User: The target is a YCII-related domain-containing protein.

Target sequence: MKYMLLLLSPEDGIPASDTPEGQRLFQEWATALEGMQSAGVLIDSAPLTGASVATTVRVRDGELLITDGPAAEIREQVGGYTLIDCAHLDDALKWAATIPTAKVGSVEVRVVLDTGRSR

Starting minibinder: SVSRSELSGYQMEYFLKVLREARERPPSENREIIERAAAELRELAREKGGEEKEIDAMEATFRQAAERVLQ

Predicted starting complex, target first:
């Protein structure tokens, strides 16, 4: 099954790359990503720009509405994603726990629905 | 002027490129792959207005992590 790992954190919860904490966080990321790739489960992973520079688009009654910022103002915002393919949810949860975002925020694990096969 | 989250994002993006490239090539090329990616990351961070001290630390951490995991 494919699992979307949504990487959620407060924007101010990311330590600077030139600090011991930031360096340690990057080392943990490197270990997690290499682990998933070596296990053959890593499909894709990417960081995203911060929610503060997002643009939100809505259409209401045929009207295009464009606003600065994220769709919802919440404490933990999406800062990236990791897509994996593994056998069971328990395996996906173990991989999610290795991602350092789980320590500074959270990793939300969602099953990717195969809508092309179920229609 | 580049934010800390943007620099960390570039660092992660280039690390993922190293992992993908190293998977497709012989292990003997890992050092060259890492050095090329580190140089590109440095140039990008400079183009985005990063401070030299932060760029040095970011690149050093990138090289150390990539060398460790591809060993």
């Amino acid at each position: 099954m494919k699992y979307m790992l949504l990487l959620l954190s407060p924007e101010d919860g990311i330590p600077a790359s030139d600090t011991p904490e930031g360096q340690r966080l990057f080392q943990e990321w490197a270990t997690a990503l290499e682990g998933m790739q070596s296990a053959g489960v890593l499909i894709d992973s990417a960081p995203l720009t911060g929610a503060s520079v997002a643009t939100t688009v809505r259409v209401r009654d045929g009207e295009l509405l464009i606003t600065d910022g994220p769709a919802a103002e919440i404490r933990e915002q999406v800062g990236g994603y990791t897509l994996i393919d593994c056998a069971h949810l328990d395996d996906a949860l173990k991989w999610a726990a290795t991602i350092p975002t789980a320590k500074v925020g959270s990793v939300e694990v969602r099953v990717v629905l195969d809508t092309g096969r179920s229609r | 002027s580049v934010s800390r989250s943007e620099l960390s994002g570039y660092q992660m993006e280039y690390f993922l490129k190293v992992l993908r490239e190293a998977r497709e090539r012989p292990p003997s090329e890992n050092r060259e792959i890492i050095e090329r990616a580190a140089a590109e990351l440095r140039e990008l961070a400079r183009e985005k207005g990063g401070e030299e001290k932060e760029i040095d630390a970011m690149e050093a951490t990138f090289r150390q992590a990539a060398e460790r995991v591809l060993q």

Reply: All the structures and outcomes here are computed predictions, and none has been checked by experiment.

User: What does R23S/V69Q do to the starting binder?

Reply: Binder R23, in helix 1, rests against target Q37, while V69, in helix 3, meets target A30 and E34. The design is a poorer predicted binder, so the start remains the parent, the sequence that receives the next substitutions. S23 hardly reaches Q37, while Q69 keeps valine's contacts and hydrogen-bonds to target T31. That bond may not repay the lost packing, though either substitution could be responsible.

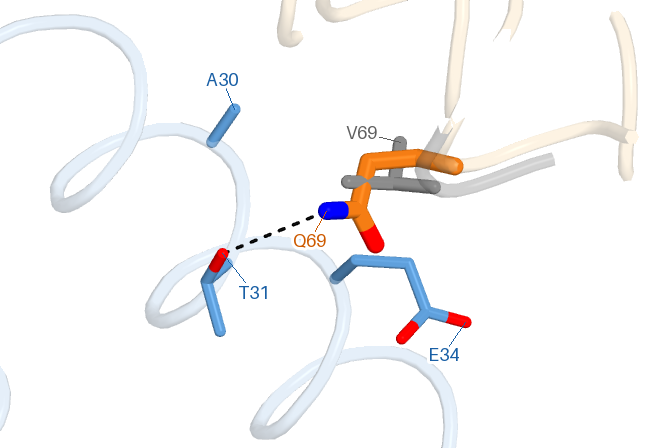
V69Q beside target A30, T31 and E34, with the old side chain gray, the new one orange and target residues blue. The close-ups each come from a single predicted structure, whose polar contacts are dashed; a bond that most other predictions lack is treated as absent in the text.

User: What about G9M/Q64N?

Reply: G9, in helix 1, grazes target P47, and Q64, in helix 3, hydrogen-bonds to target Q27. This pair gives a poorer predicted binder than the parent. M9 lies against target P47 and T49, but the shorter N64 loses its bond, and binder R68 loses its own to target Q27 and T31. The broken polar network probably outweighs the added packing.

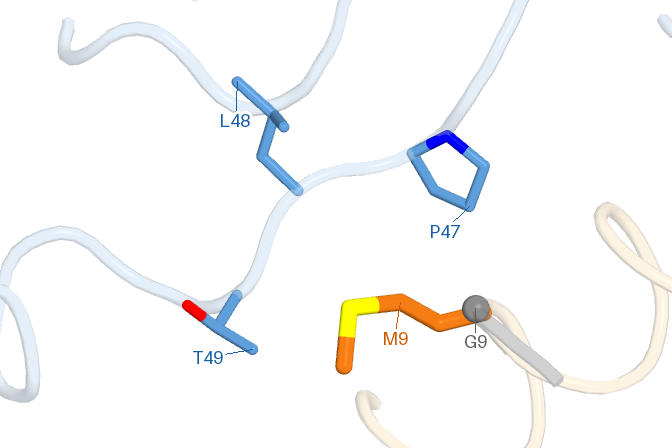
G9M with target P47, L48 and T49.

User: And R23I/V69A?

Reply: These replace the arginine on target Q37 and the valine on target A30 and E34. The result is a far poorer predicted binder. It cannot be placed reliably on the target, so there are no new contacts to interpret. Shortening both side chains may remove support from both helices at once.

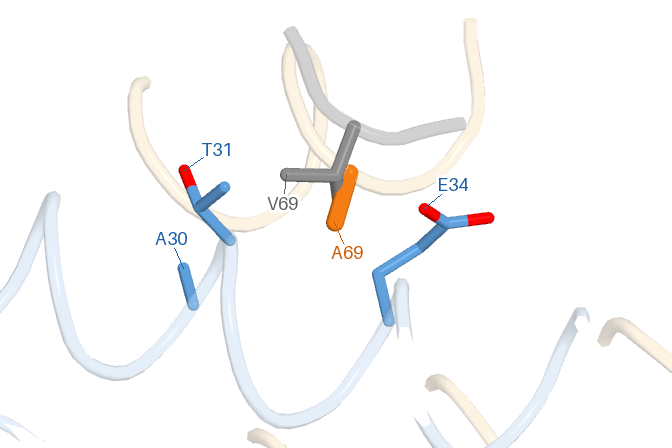
V69A laid onto the parent's pose, near target A30, T31 and E34.

User: How does R4E/G9A fare?

Reply: In helix 1, R4 touches target A16, and G9 only brushes target P47. Predicted binding is about unchanged, and the parent stays. E4 keeps the A16 contact and hydrogen-bonds to the side chain and backbone of target S17, while A9 settles against P47. The new bonds may merely replace ones to water.

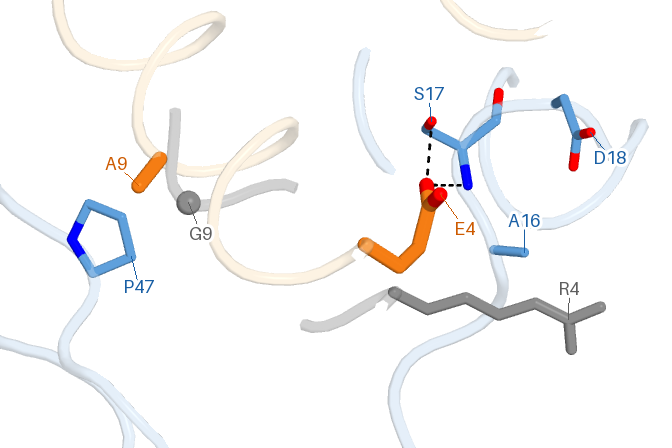
R4E/G9A with target A16, S17, D18 and P47.

User: What happens with L16W/V69W?

Reply: L16, in helix 1, sits against target L33 and S45, and V69 against target A30 and E34. Two tryptophans make a much poorer predicted binder, with no dependable bound structure. Their large rings plausibly need more room than one or both sites offer.

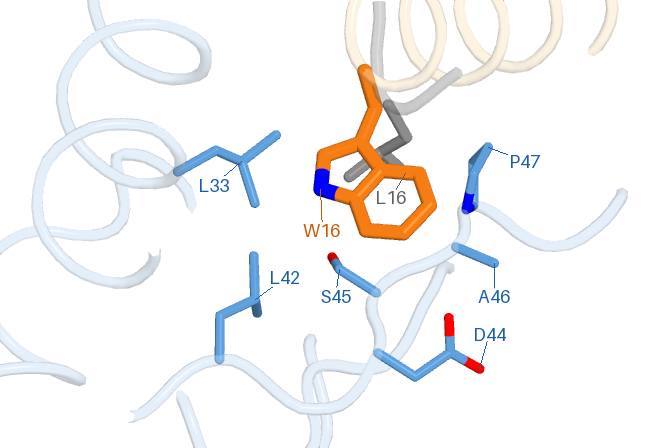
L16W among target L33, L42, D44, S45, A46 and P47.

User: And L19F/R20K?

Reply: Further along helix 1, L19 contacts target L33 and E34 and has a backbone hydrogen bond with target Q37, which R20 just skims. This design is a poorer predicted binder. F19 touches all three residues, and K20 forms a salt bridge with target D44. The contacts do not clearly explain the decline, although the backbone bond is gone and a rigid ring may fit less comfortably than leucine.

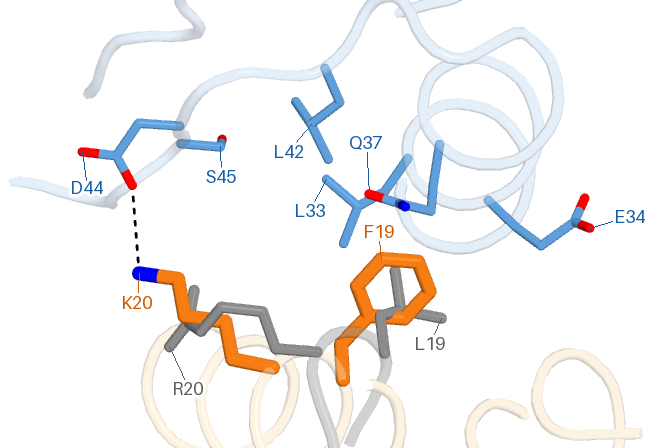
L19F/R20K near target L33, E34, Q37 and D44.

User: What does M12Y/E13F do?

Reply: M12, midway along helix 1, spans target F26, W29 and P47, while E13 scarcely meets P47. The design is a comparable predicted binder and is not kept. Y12 contacts only W29, and F13 stays peripheral. Binder F62 now reaches target F26 and binder M58 reaches target S17, perhaps compensating for methionine's lost contacts.

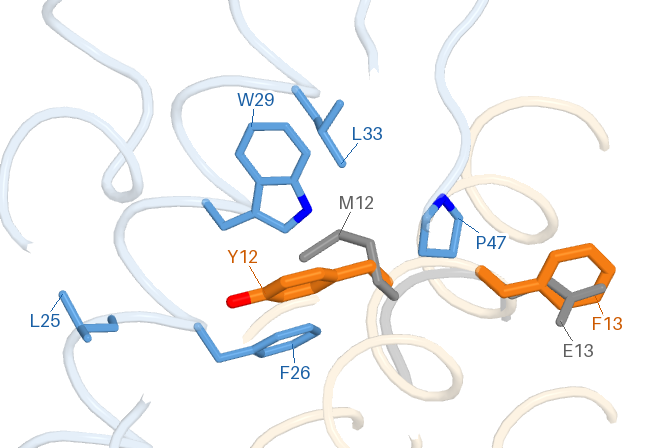
M12Y/E13F beside target F26, W29 and P47.

User: How about L16S/L19H?

Reply: Both leucines lean on target L33, with L16 also at target S45 and L19 at target E34 and Q37. Replacing them yields a poorer predicted binder. S16 makes only glancing contacts, while H19 touches L33 and Q37 and hydrogen-bonds to E34. Polar side chains probably cover the hydrophobic L33 less well.

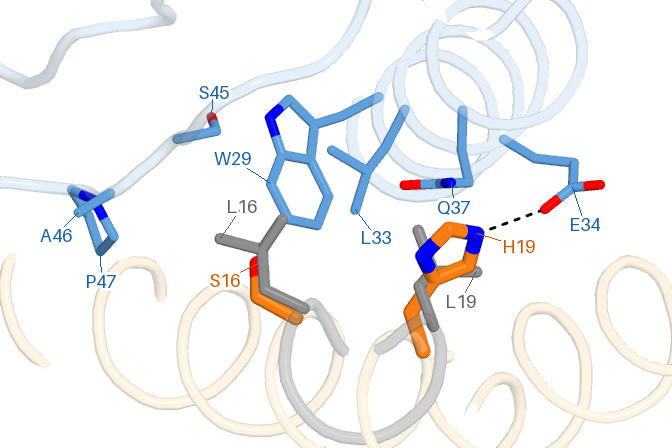
L16S/L19H with target W29, L33, E34, Q37 and S45.

User: And F62G/A65E?

Reply: In helix 3, A65 rests on target F26, which F62 touches lightly. The parent stays, as this is a poorer predicted binder. G62 remains marginal and E65 reaches target F26, Q27 and A30, but binder R68 loses its bonds to Q27. Glycine may weaken the helix, and a charge beside F26 may be costly to bury.

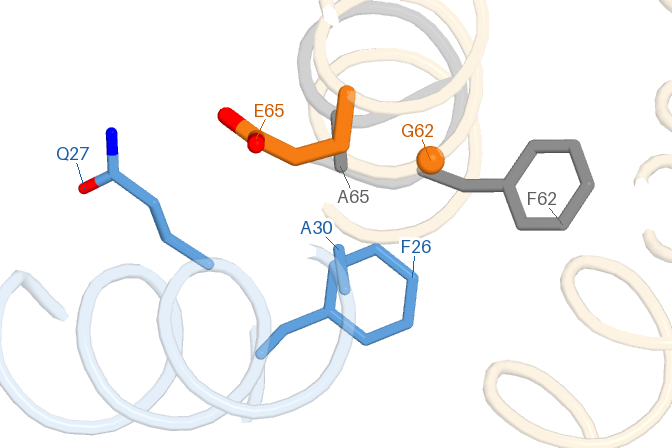
F62G/A65E near target F26, Q27 and A30.

User: What comes of S8Y/M12Q?

Reply: S8, in helix 1, is only loosely in touch with target I14, P15 and S17, while M12 contacts target F26, W29 and P47. This is a better predicted binder and becomes the parent. Y8 nestles against target I14, L25 and F26, whereas Q12 retains only W29. An aromatic ring covering that hydrophobic patch is the likely gain, though neither substitution is tested alone.

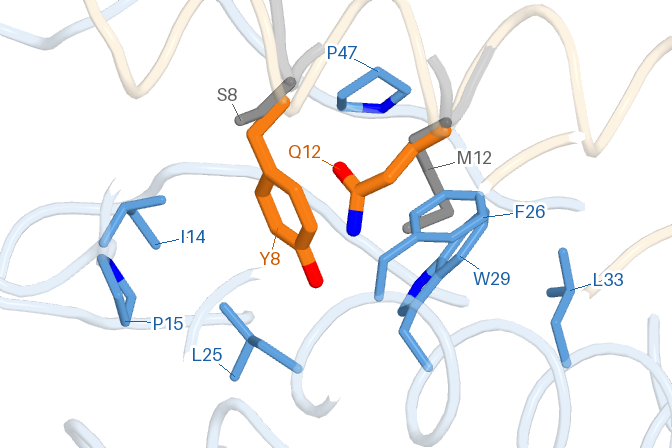
S8Y/M12Q with target I14, L25, F26, W29 and P47.

User: What does L16Q/L19K do to this parent?

Reply: L16 now touches target W29, L33 and S45, and L19 touches target L33 and E34. The design is a far poorer predicted binder, and its position on the target is uncertain. Together with L16S/L19H, this suggests that the surface around L33 needs nonpolar partners.

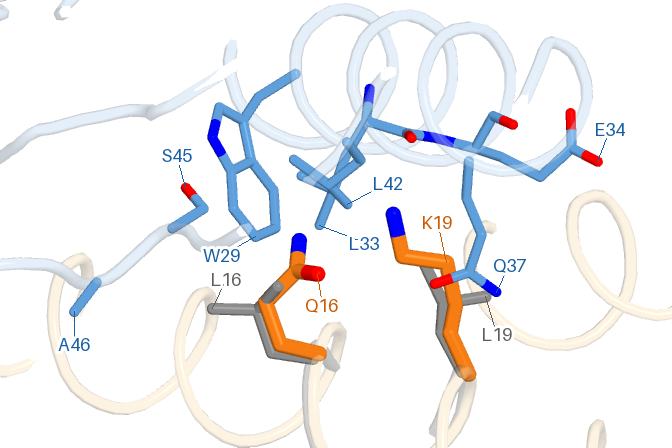
L16Q/L19K laid onto the parent's pose, near target W29, L33, E34 and S45.

User: And T61W/V69K?

Reply: T61, in helix 3, fits against target Q23, F26 and Q27, with a backbone hydrogen bond to Q27, while V69 contacts target E34. A much poorer predicted binder results, with no trustworthy arrangement of the complex. Tryptophan may crowd the threonine's site, and any attraction between lysine and E34 is evidently insufficient.

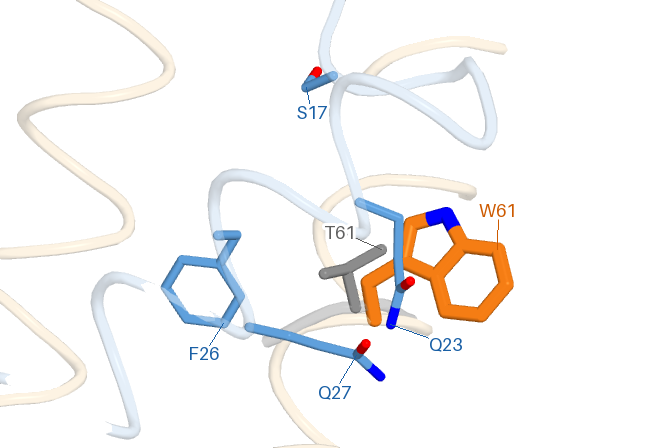
T61W beside target S17, Q23, F26 and Q27.

User: How does Q12Y/V69A compare?

Reply: Q12 lies on target W29, and V69 on target E34. Relative to the parent, it is a poorer predicted binder. Y12 spreads over target W29, L33, S45, A46 and P47 and hydrogen-bonds to S45, while A69 still meets E34. Binder F15 loses contact with W29, however. Since tyrosine at 12 is tolerated in M12Y/E13F, the smaller alanine may be the cost, but the backgrounds differ.

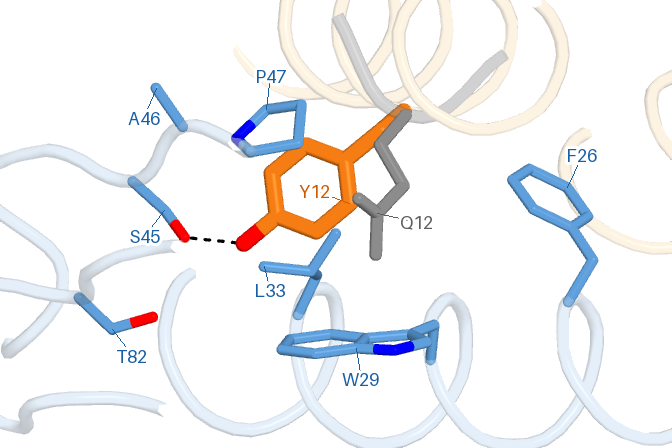
Q12Y among target W29, L33, S45, A46 and P47.

User: What about E13L/F15Y?

Reply: E13 contacts target P47, and F15, in helix 1, sits among target F26, W29, A30 and L33. It is a roughly equal predicted binder, so the parent stands. L13 keeps P47, while Y15 gives up L33 and hydrogen-bonds to the backbone of A30, possibly an even trade.

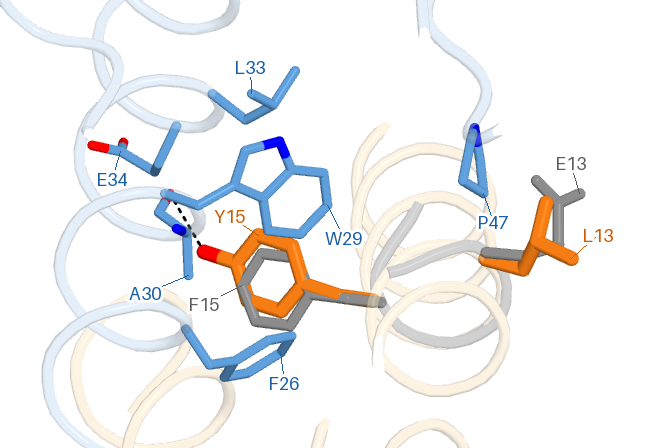
E13L/F15Y with target F26, W29, A30, L33 and P47.

User: And G9R/M58A?

Reply: G9 has little contact with target P47, and M58, in helix 3, has little with target S17. Together the substitutions give a better predicted binder, and both carry forward. R9 lies along P47, forms a salt bridge with target E11 and hydrogen-bonds to the backbone of target L48. A58 stays at the margin, so arginine's reach and charge seem the likelier cause.

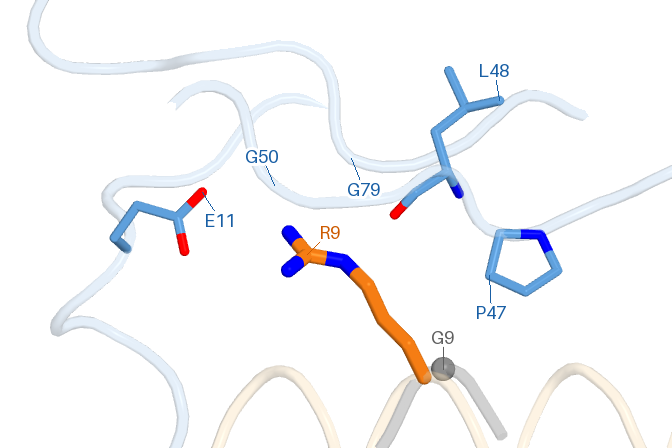
G9R beside target E11, P47 and L48.

User: What does E13M/L16I do?

Reply: In this parent, E13 only brushes target P47, while L16 meets target W29, L33 and S45. The design is a better predicted binder and takes over as parent. M13 rests on P47, and I16 keeps leucine's partners. Binder F15 gains target L33, binder T61 bonds to the backbone of target S17, and binder E54 no longer sits near the like-charged target D18. Closer nonpolar packing and less repulsion may both contribute.

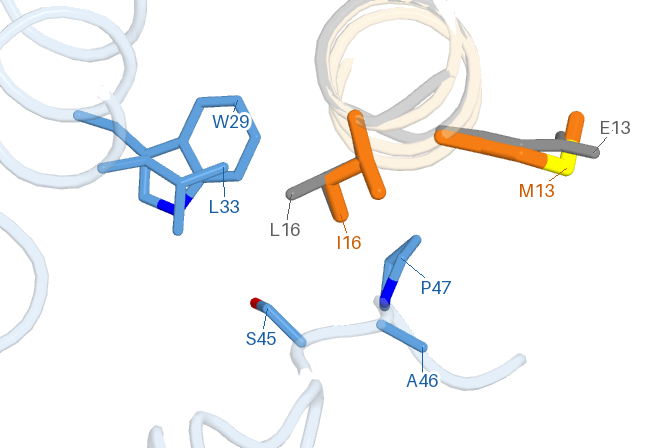
E13M/L16I with target W29, L33, S45 and P47.

User: Which design is best overall, and what does this target want?

Reply: S8Y/G9R/M12Q/E13M/L16I/M58A is the best, a far better predicted binder than the start, with a confidently modelled interface.

Its sequence: SVSRSELYRYQQMYFIKVLREARERPPSENREIIERAAAELRELAREKGGEEKEIDAAEATFRQAAERVLQ

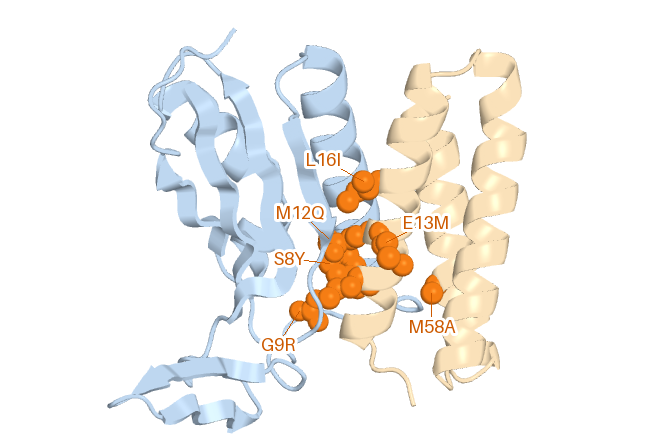
The whole final complex, with the target pale blue, the binder pale orange and side chains that differ from the start as orange spheres.

The predictions favor nonpolar cover for target F26, W29 and L33: aromatic rings at binder positions 8 and 15, and medium aliphatic side chains at 16 and 19. Around target P47, they favor binder Q12 and M13, with R9 reaching target E11. At the edge, binder R20 pairs with target D44. On helix 3, compact T61, A65 and V69 suit the target helix from Q23 to E34, with binder F62 also covering F26.

Because the substitutions come in pairs, individual preferences remain inferences. The predictions argue against polar residues at both 16 and 19, tryptophan at 16, 61 or 69, and glycine at 62 with a charge at 65. They also favor leaving L19 and V69 in place, since every design that replaces either is a poorer predicted binder.